The target is the carrier domain of mitochondrial acyl carrier protein from Saccharomyces cerevisiae.

Target sequence: DQVSQRVIDVIKAFDKNSPNIANKQISSDTQFHKDLGLDSLDTVELLVAIEEEFDIEIPDKVADELRSVGETVDYIASNP

Starting antibody Fv, numbered sequentially along each chain: VH: QVQLQESGPGLVAPSQSLSITCTVSGFSLTDYDVNWVRQPPGKGLEWLGMILKGGKTIYNSALKSRLSISKDNSKSQVFLKMNSLHTDDTARYYCARAEEEYLDYWGQGTTVTVSS VL: DIVLTQSPASLSASVGETVTITCRASGNVFAVLAWYQQKQGKSPQLLVYYADDLADGVPSRFSGSGSGTQYSLKINSLQPDDFGSYYCQHLLSPSTFGGGTKLEIK

Every binding outcome is predicted from a modeled interface, and no structure or outcome is measured.

## Variant 1

Heavy-chain E to N at position 101 (CDR-H3) and light-chain S to M at position 93 (CDR-L3) leave computed binding essentially unchanged. E101 only grazes target Y75 and N79, and N101 makes no steady contact. M93 keeps serine's packing on target P80 and its backbone hydrogen bond with S78, which needs no particular side chain. The starting design remains the template.

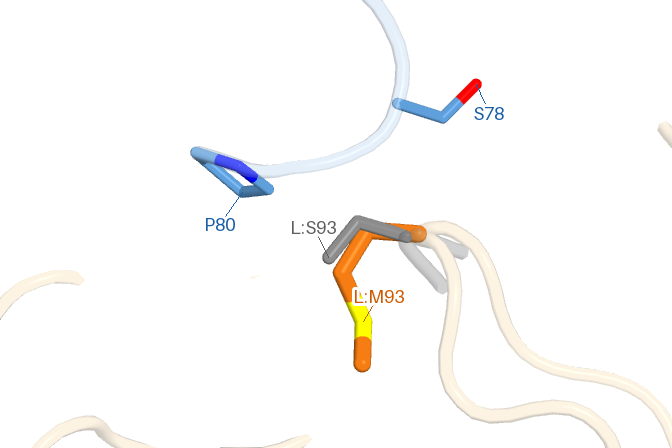
Light-chain S93M beside target S78 and P80, with the old side chain gray, the new one orange and target residues blue. The close-ups each come from a single predicted structure, whose polar contacts are dashed; the text goes by what most predictions agree on, which may be fewer bonds.

## Variant 2

Light-chain N to Y at position 28 (CDR-L1) and L to Y at position 92 (CDR-L3) give a large predicted loss. In the template, N28 brushes target E65 and E71, while L92 packs on Y75 and S78. The variant has no reliable modeled pose, so crowding by the rings is only a guess.

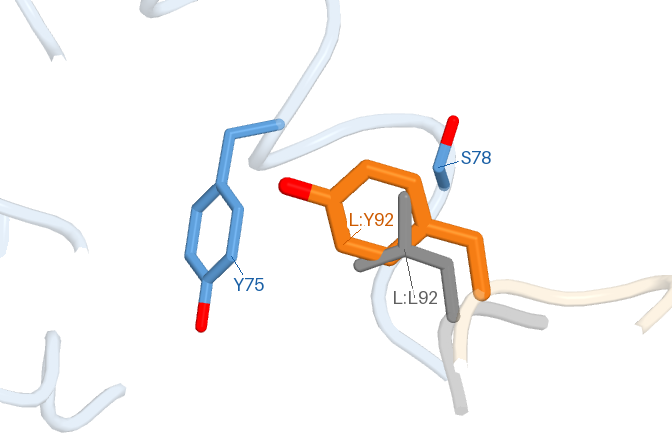
Light-chain L92Y beside target Y75 and S78.

## Variant 3

Three light-chain substitutions, F to L at position 30 (CDR-L1), D to Y at position 52 (CDR-L2) and L to F at position 92, rank far lower. They remove a ring lying across target E65, L66, E71, D74 and Y75, eliminate a salt bridge to K61, and enlarge residue 92. Any could matter, and the new pose is too uncertain to separate them.

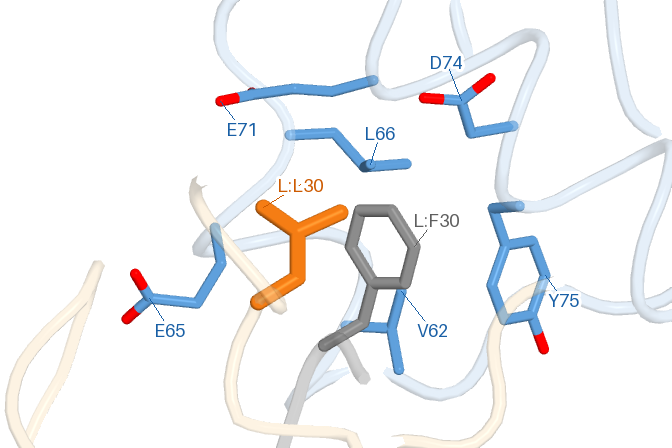
Light-chain F30L among target E65, L66, E71, D74 and Y75.

## Variant 4

With light-chain Y to E at position 50 (CDR-L2) and L to V at position 92, computed binding goes down sharply. Y50 rests against target P59 and K61. Glutamate might pair with that lysine but lacks the ring's flat surface, and valine has less reach than leucine. No dependable pose emerges to check either idea.

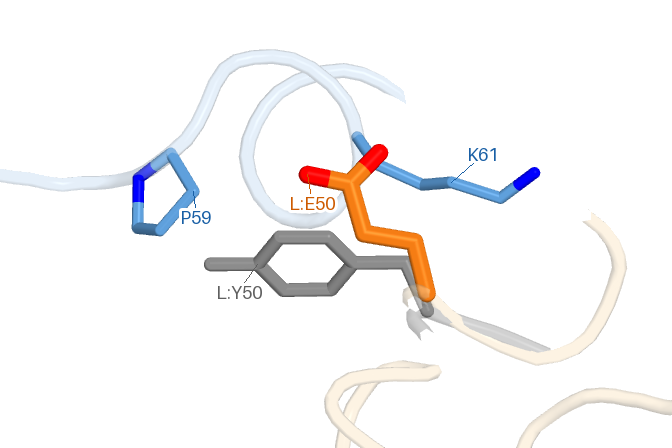
Light-chain Y50E beside target P59 and K61.

## Variant 5

Light-chain D to N at position 53 (CDR-L2) and S to L at position 93 bring a predicted loss. Neutral N53 gives up a salt bridge to target K61, and L93 still touches P80 but loses the backbone bond with S78. Heavy-chain L52 and I58 also leave P80. Light-chain A31 gains contact with K61, apparently too little to compensate.

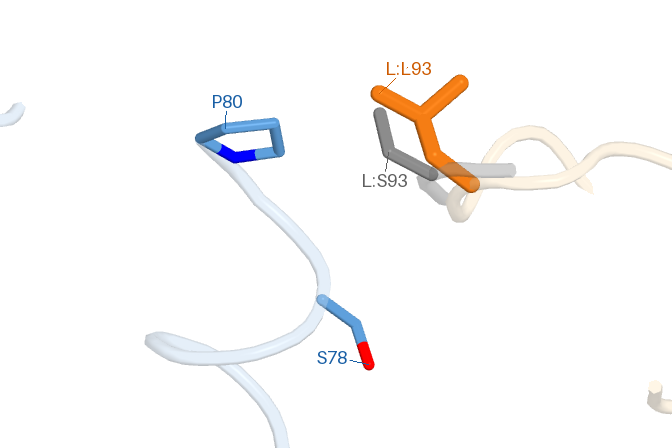
Light-chain S93L beside target S78 and P80.

## Variant 6

Heavy-chain E to D at position 101, with light-chain Y to N at position 50 and L to F at position 92, ranks much lower. The placement on the target becomes uncertain. Since E101 contributes little contact, the likelier causes are losing the ring against target P59 and K61 or adding bulk beside Y75 and S78.

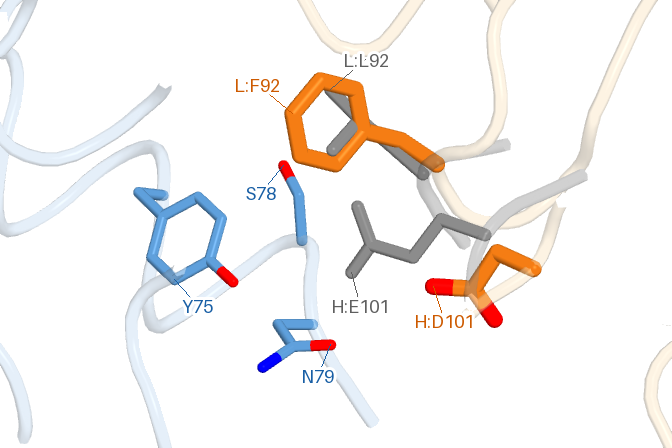
Light-chain L92F and heavy-chain E101D near target Y75, S78 and N79.

## Variant 7

Light-chain D to Y at position 53 and S to Q at position 93 rank about level with the template, which is kept. Y53 merely skims target K61, and Q93 skims S78 and N79. As in variant 5, the salt bridge, backbone bond and heavy-chain packing on P80 disappear while light-chain A31 meets K61. The contacts do not explain the different outcomes.

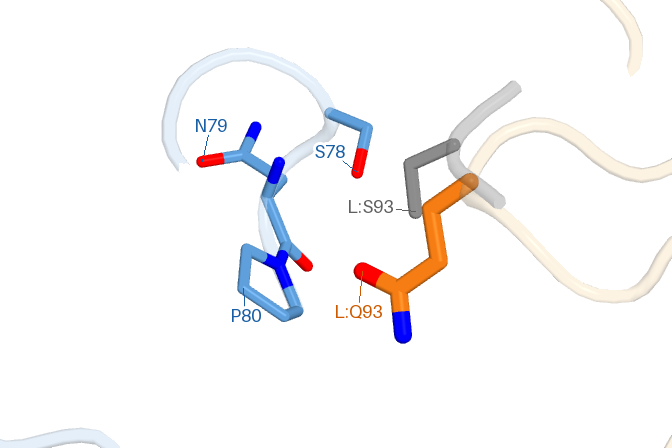
Light-chain S93Q near target S78, N79 and P80.

## Variant 8

Heavy-chain I to D at position 58 (CDR-H2) and light-chain F to N at position 30 produce a large predicted loss. Both replace hydrophobic packing groups with small polar ones: I58 lies on target P80, and F30 spans the patch from E65 to Y75. Lost packing is a plausible cause, though the variant's pose is unresolved.

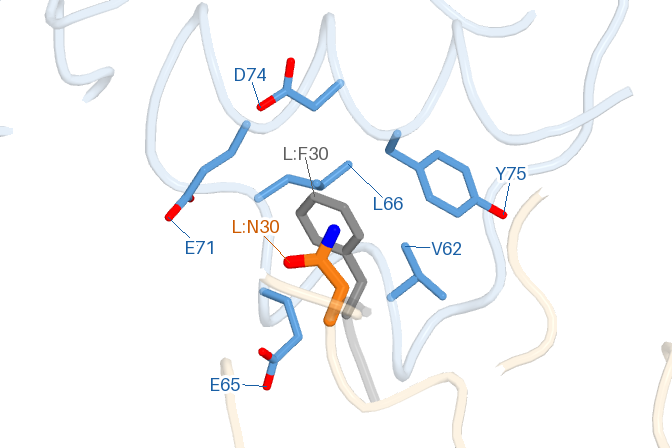
Light-chain F30N, laid onto the template's pose, near target E65, L66, E71, D74 and Y75.

## Variant 9

Light-chain F to Y at position 30 and L to M at position 91 (CDR-L3) give a predicted gain. Y30 preserves phenylalanine's packing and adds a hydrogen bond to target D74, whose carboxylate suits a hydroxyl donor. Residue 91 has no steady target contact in either form. Heavy-chain E101 gains a hydrogen bond to N79, and light-chain Y50 reaches V62. The hydroxyl is an appealing explanation, but is not tested alone. This variant becomes the template.

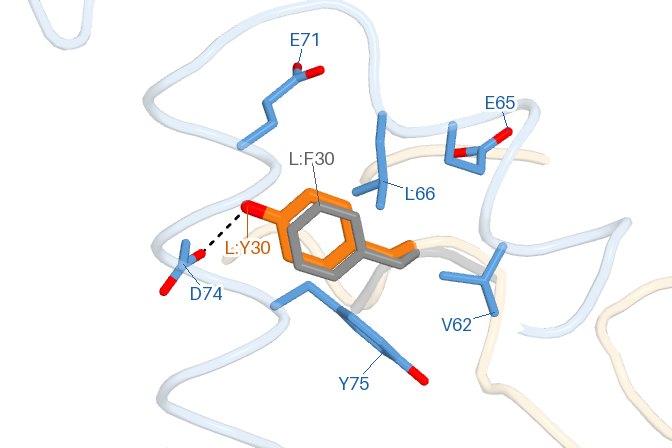
Light-chain F30Y among target E65, L66, E71, D74 and Y75.

## Variant 10

Heavy-chain Y to H at position 32 (CDR-H1), A to M at position 98 (CDR-H3) and E to H at position 101 rank higher. H101 retains glutamate's hydrogen bonds to target Y75 and N79 while shedding a negative charge, which may suit this acidic target. The longer M98 just reaches P80, and heavy-chain M50 now packs there too. Residue 32 stays out of steady contact, and light-chain Y50 leaves V62. All three substitutions enter the template.

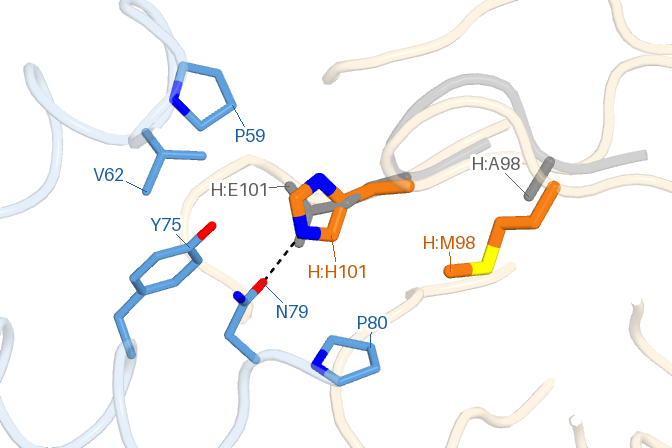
Heavy-chain E101H and A98M near target P59, V62, Y75, N79 and P80.

## Variant 11

After heavy-chain D to N at position 33 (CDR-H1) and G to D at position 54 (CDR-H2), computed binding goes up. Neither position contacts the target steadily, before or after. Heavy-chain H101 adds packing on target P59, so the effect may be indirect, perhaps through loop shape. Both substitutions carry forward into the template.

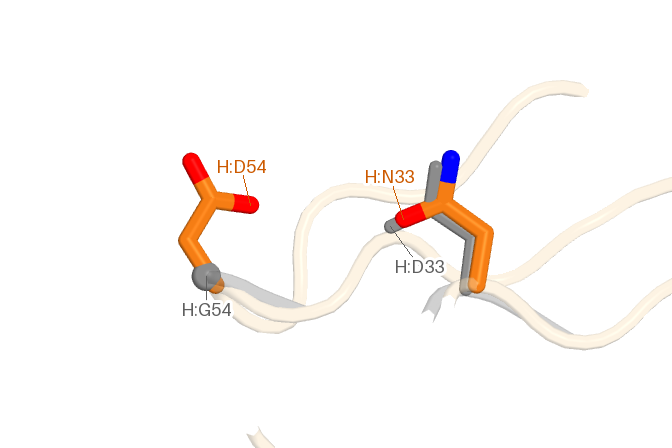
Heavy-chain D33N and G54D, with no target residue close enough to draw.

## Variant 12

Light-chain V to I at position 32 (CDR-L1) and S to G at position 93 rank far lower. I32 presses on target V62 and Y75, which valine only grazes, but light-chain Y30 and heavy-chain H101 lose their contacts with Y75. The extra bulk may displace them. G93 keeps the backbone bond with S78 but lacks the second hydrogen bond that serine makes there in this template.

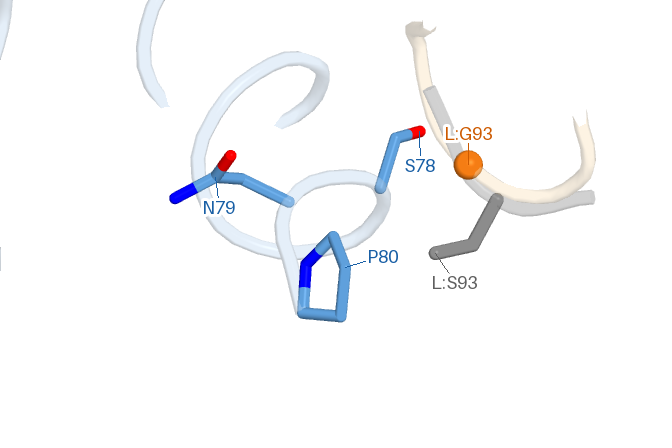
Light-chain S93G near target S78, N79 and P80.

## Variant 13

Heavy-chain L to R at position 52 (CDR-H2) and light-chain Y to F at position 30 cause a large predicted loss. F30 keeps the packing but cannot hydrogen-bond to target D74. R52 still lies on P80, now joined by heavy-chain H101 and light-chain S93. The result fits a useful Y30 hydroxyl, although placing a charge beside proline could also be costly.

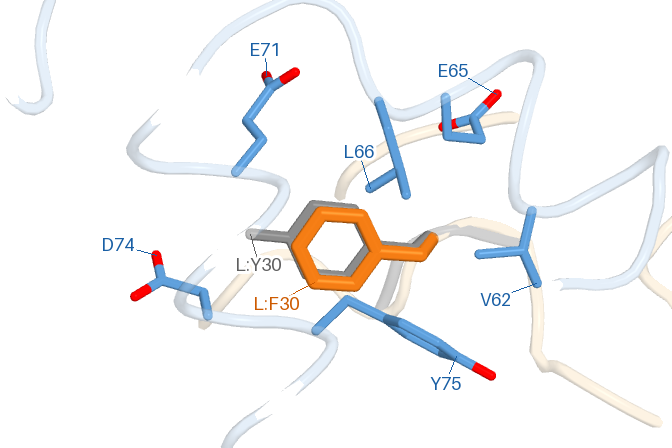
Light-chain Y30F among target E65, L66, E71, D74 and Y75.

## Variant 14

Light-chain N to R at position 28, Y to L at position 50 and L to F at position 92 send computed binding far down. R28 forms salt bridges with target E65 and E71 and bonds to the E65 backbone, but approaches the like-charged R67. L50 keeps contact with P59 and K61, while F92 trades S78 for D74 and stays on Y75. Heavy-chain M50 and I58 leave P80, and H101 shifts its packing from P59 to Y75 and N79. Repulsion and rearrangement may outweigh the new salt bridges.

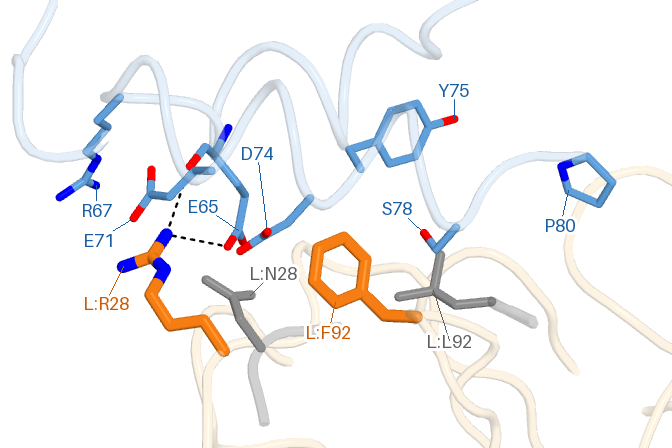
Light-chain L92F and N28R near target E65, R67, E71, D74, Y75 and S78.

## Variant 15

Heavy-chain L to A at position 52, with light-chain Y to I at position 30 and D to L at position 52, ranks lower. I30 reaches target E65, L66 and E71 but no longer D74 or Y75. Light-chain L52 touches K61 without a salt bridge. On the heavy chain, A52 still meets P80, but I58 leaves it and H101 loses P59 and its bond to Y75. New contacts from heavy-chain N33, M98 and E100 to N79 seem insufficient to compensate.

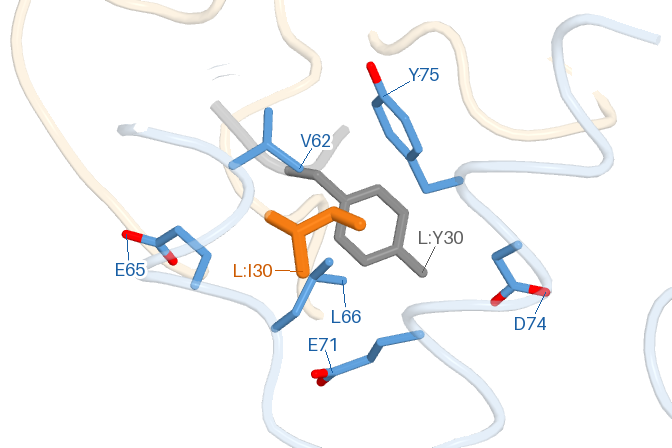
Light-chain Y30I among target E65, L66, E71, D74 and Y75.

## The resulting design

Variant 11 is the best overall, with a confidently modeled interface and a large predicted gain over the start. It carries heavy-chain Y32H, D33N, G54D, A98M and E101H, plus light-chain F30Y and L91M.

Final sequence: VH: QVQLQESGPGLVAPSQSLSITCTVSGFSLTDHNVNWVRQPPGKGLEWLGMILKDGKTIYNSALKSRLSISKDNSKSQVFLKMNSLHTDDTARYYCARMEEHYLDYWGQGTTVTVSS VL: DIVLTQSPASLSASVGETVTITCRASGNVYAVLAWYQQKQGKSPQLLVYYADDLADGVPSRFSGSGSGTQYSLKINSLQPDDFGSYYCQHMLSPSTFGGGTKLEIK

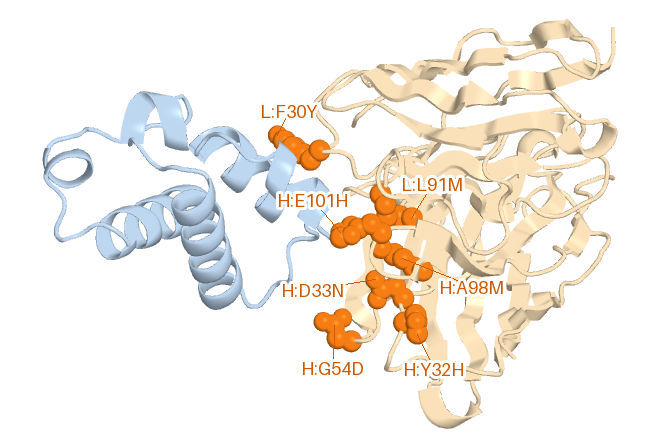
The final complex, target pale blue and binder pale orange, with side chains that differ from the start as orange spheres.

## What the predictions favor

Substitutions always come in groups here, so preferences at single positions are inferences.

On the light chain, the predictions favor tyrosine at position 30, covering target E65, L66, E71, D74 and Y75 while donating a hydrogen bond to D74. Target K61 suits a ring at position 50 and aspartates at 52 and 53, although one variant loses D53 without a predicted penalty. Leucine at 92 fits against Y75 and S78, and serine at 93 bonds to the S78 backbone.

On the heavy chain, they favor hydrophobic M50, L52, I58 and M98 around target P80, with histidine at 101 packing on P59 and hydrogen-bonding to Y75 and N79.

They argue against replacing light-chain Y50 or L92, or removing the ring at position 30, since every such variant ranks lower. Added bulk near target Y75 and positive charge near R67 also look risky, even when they create new contacts.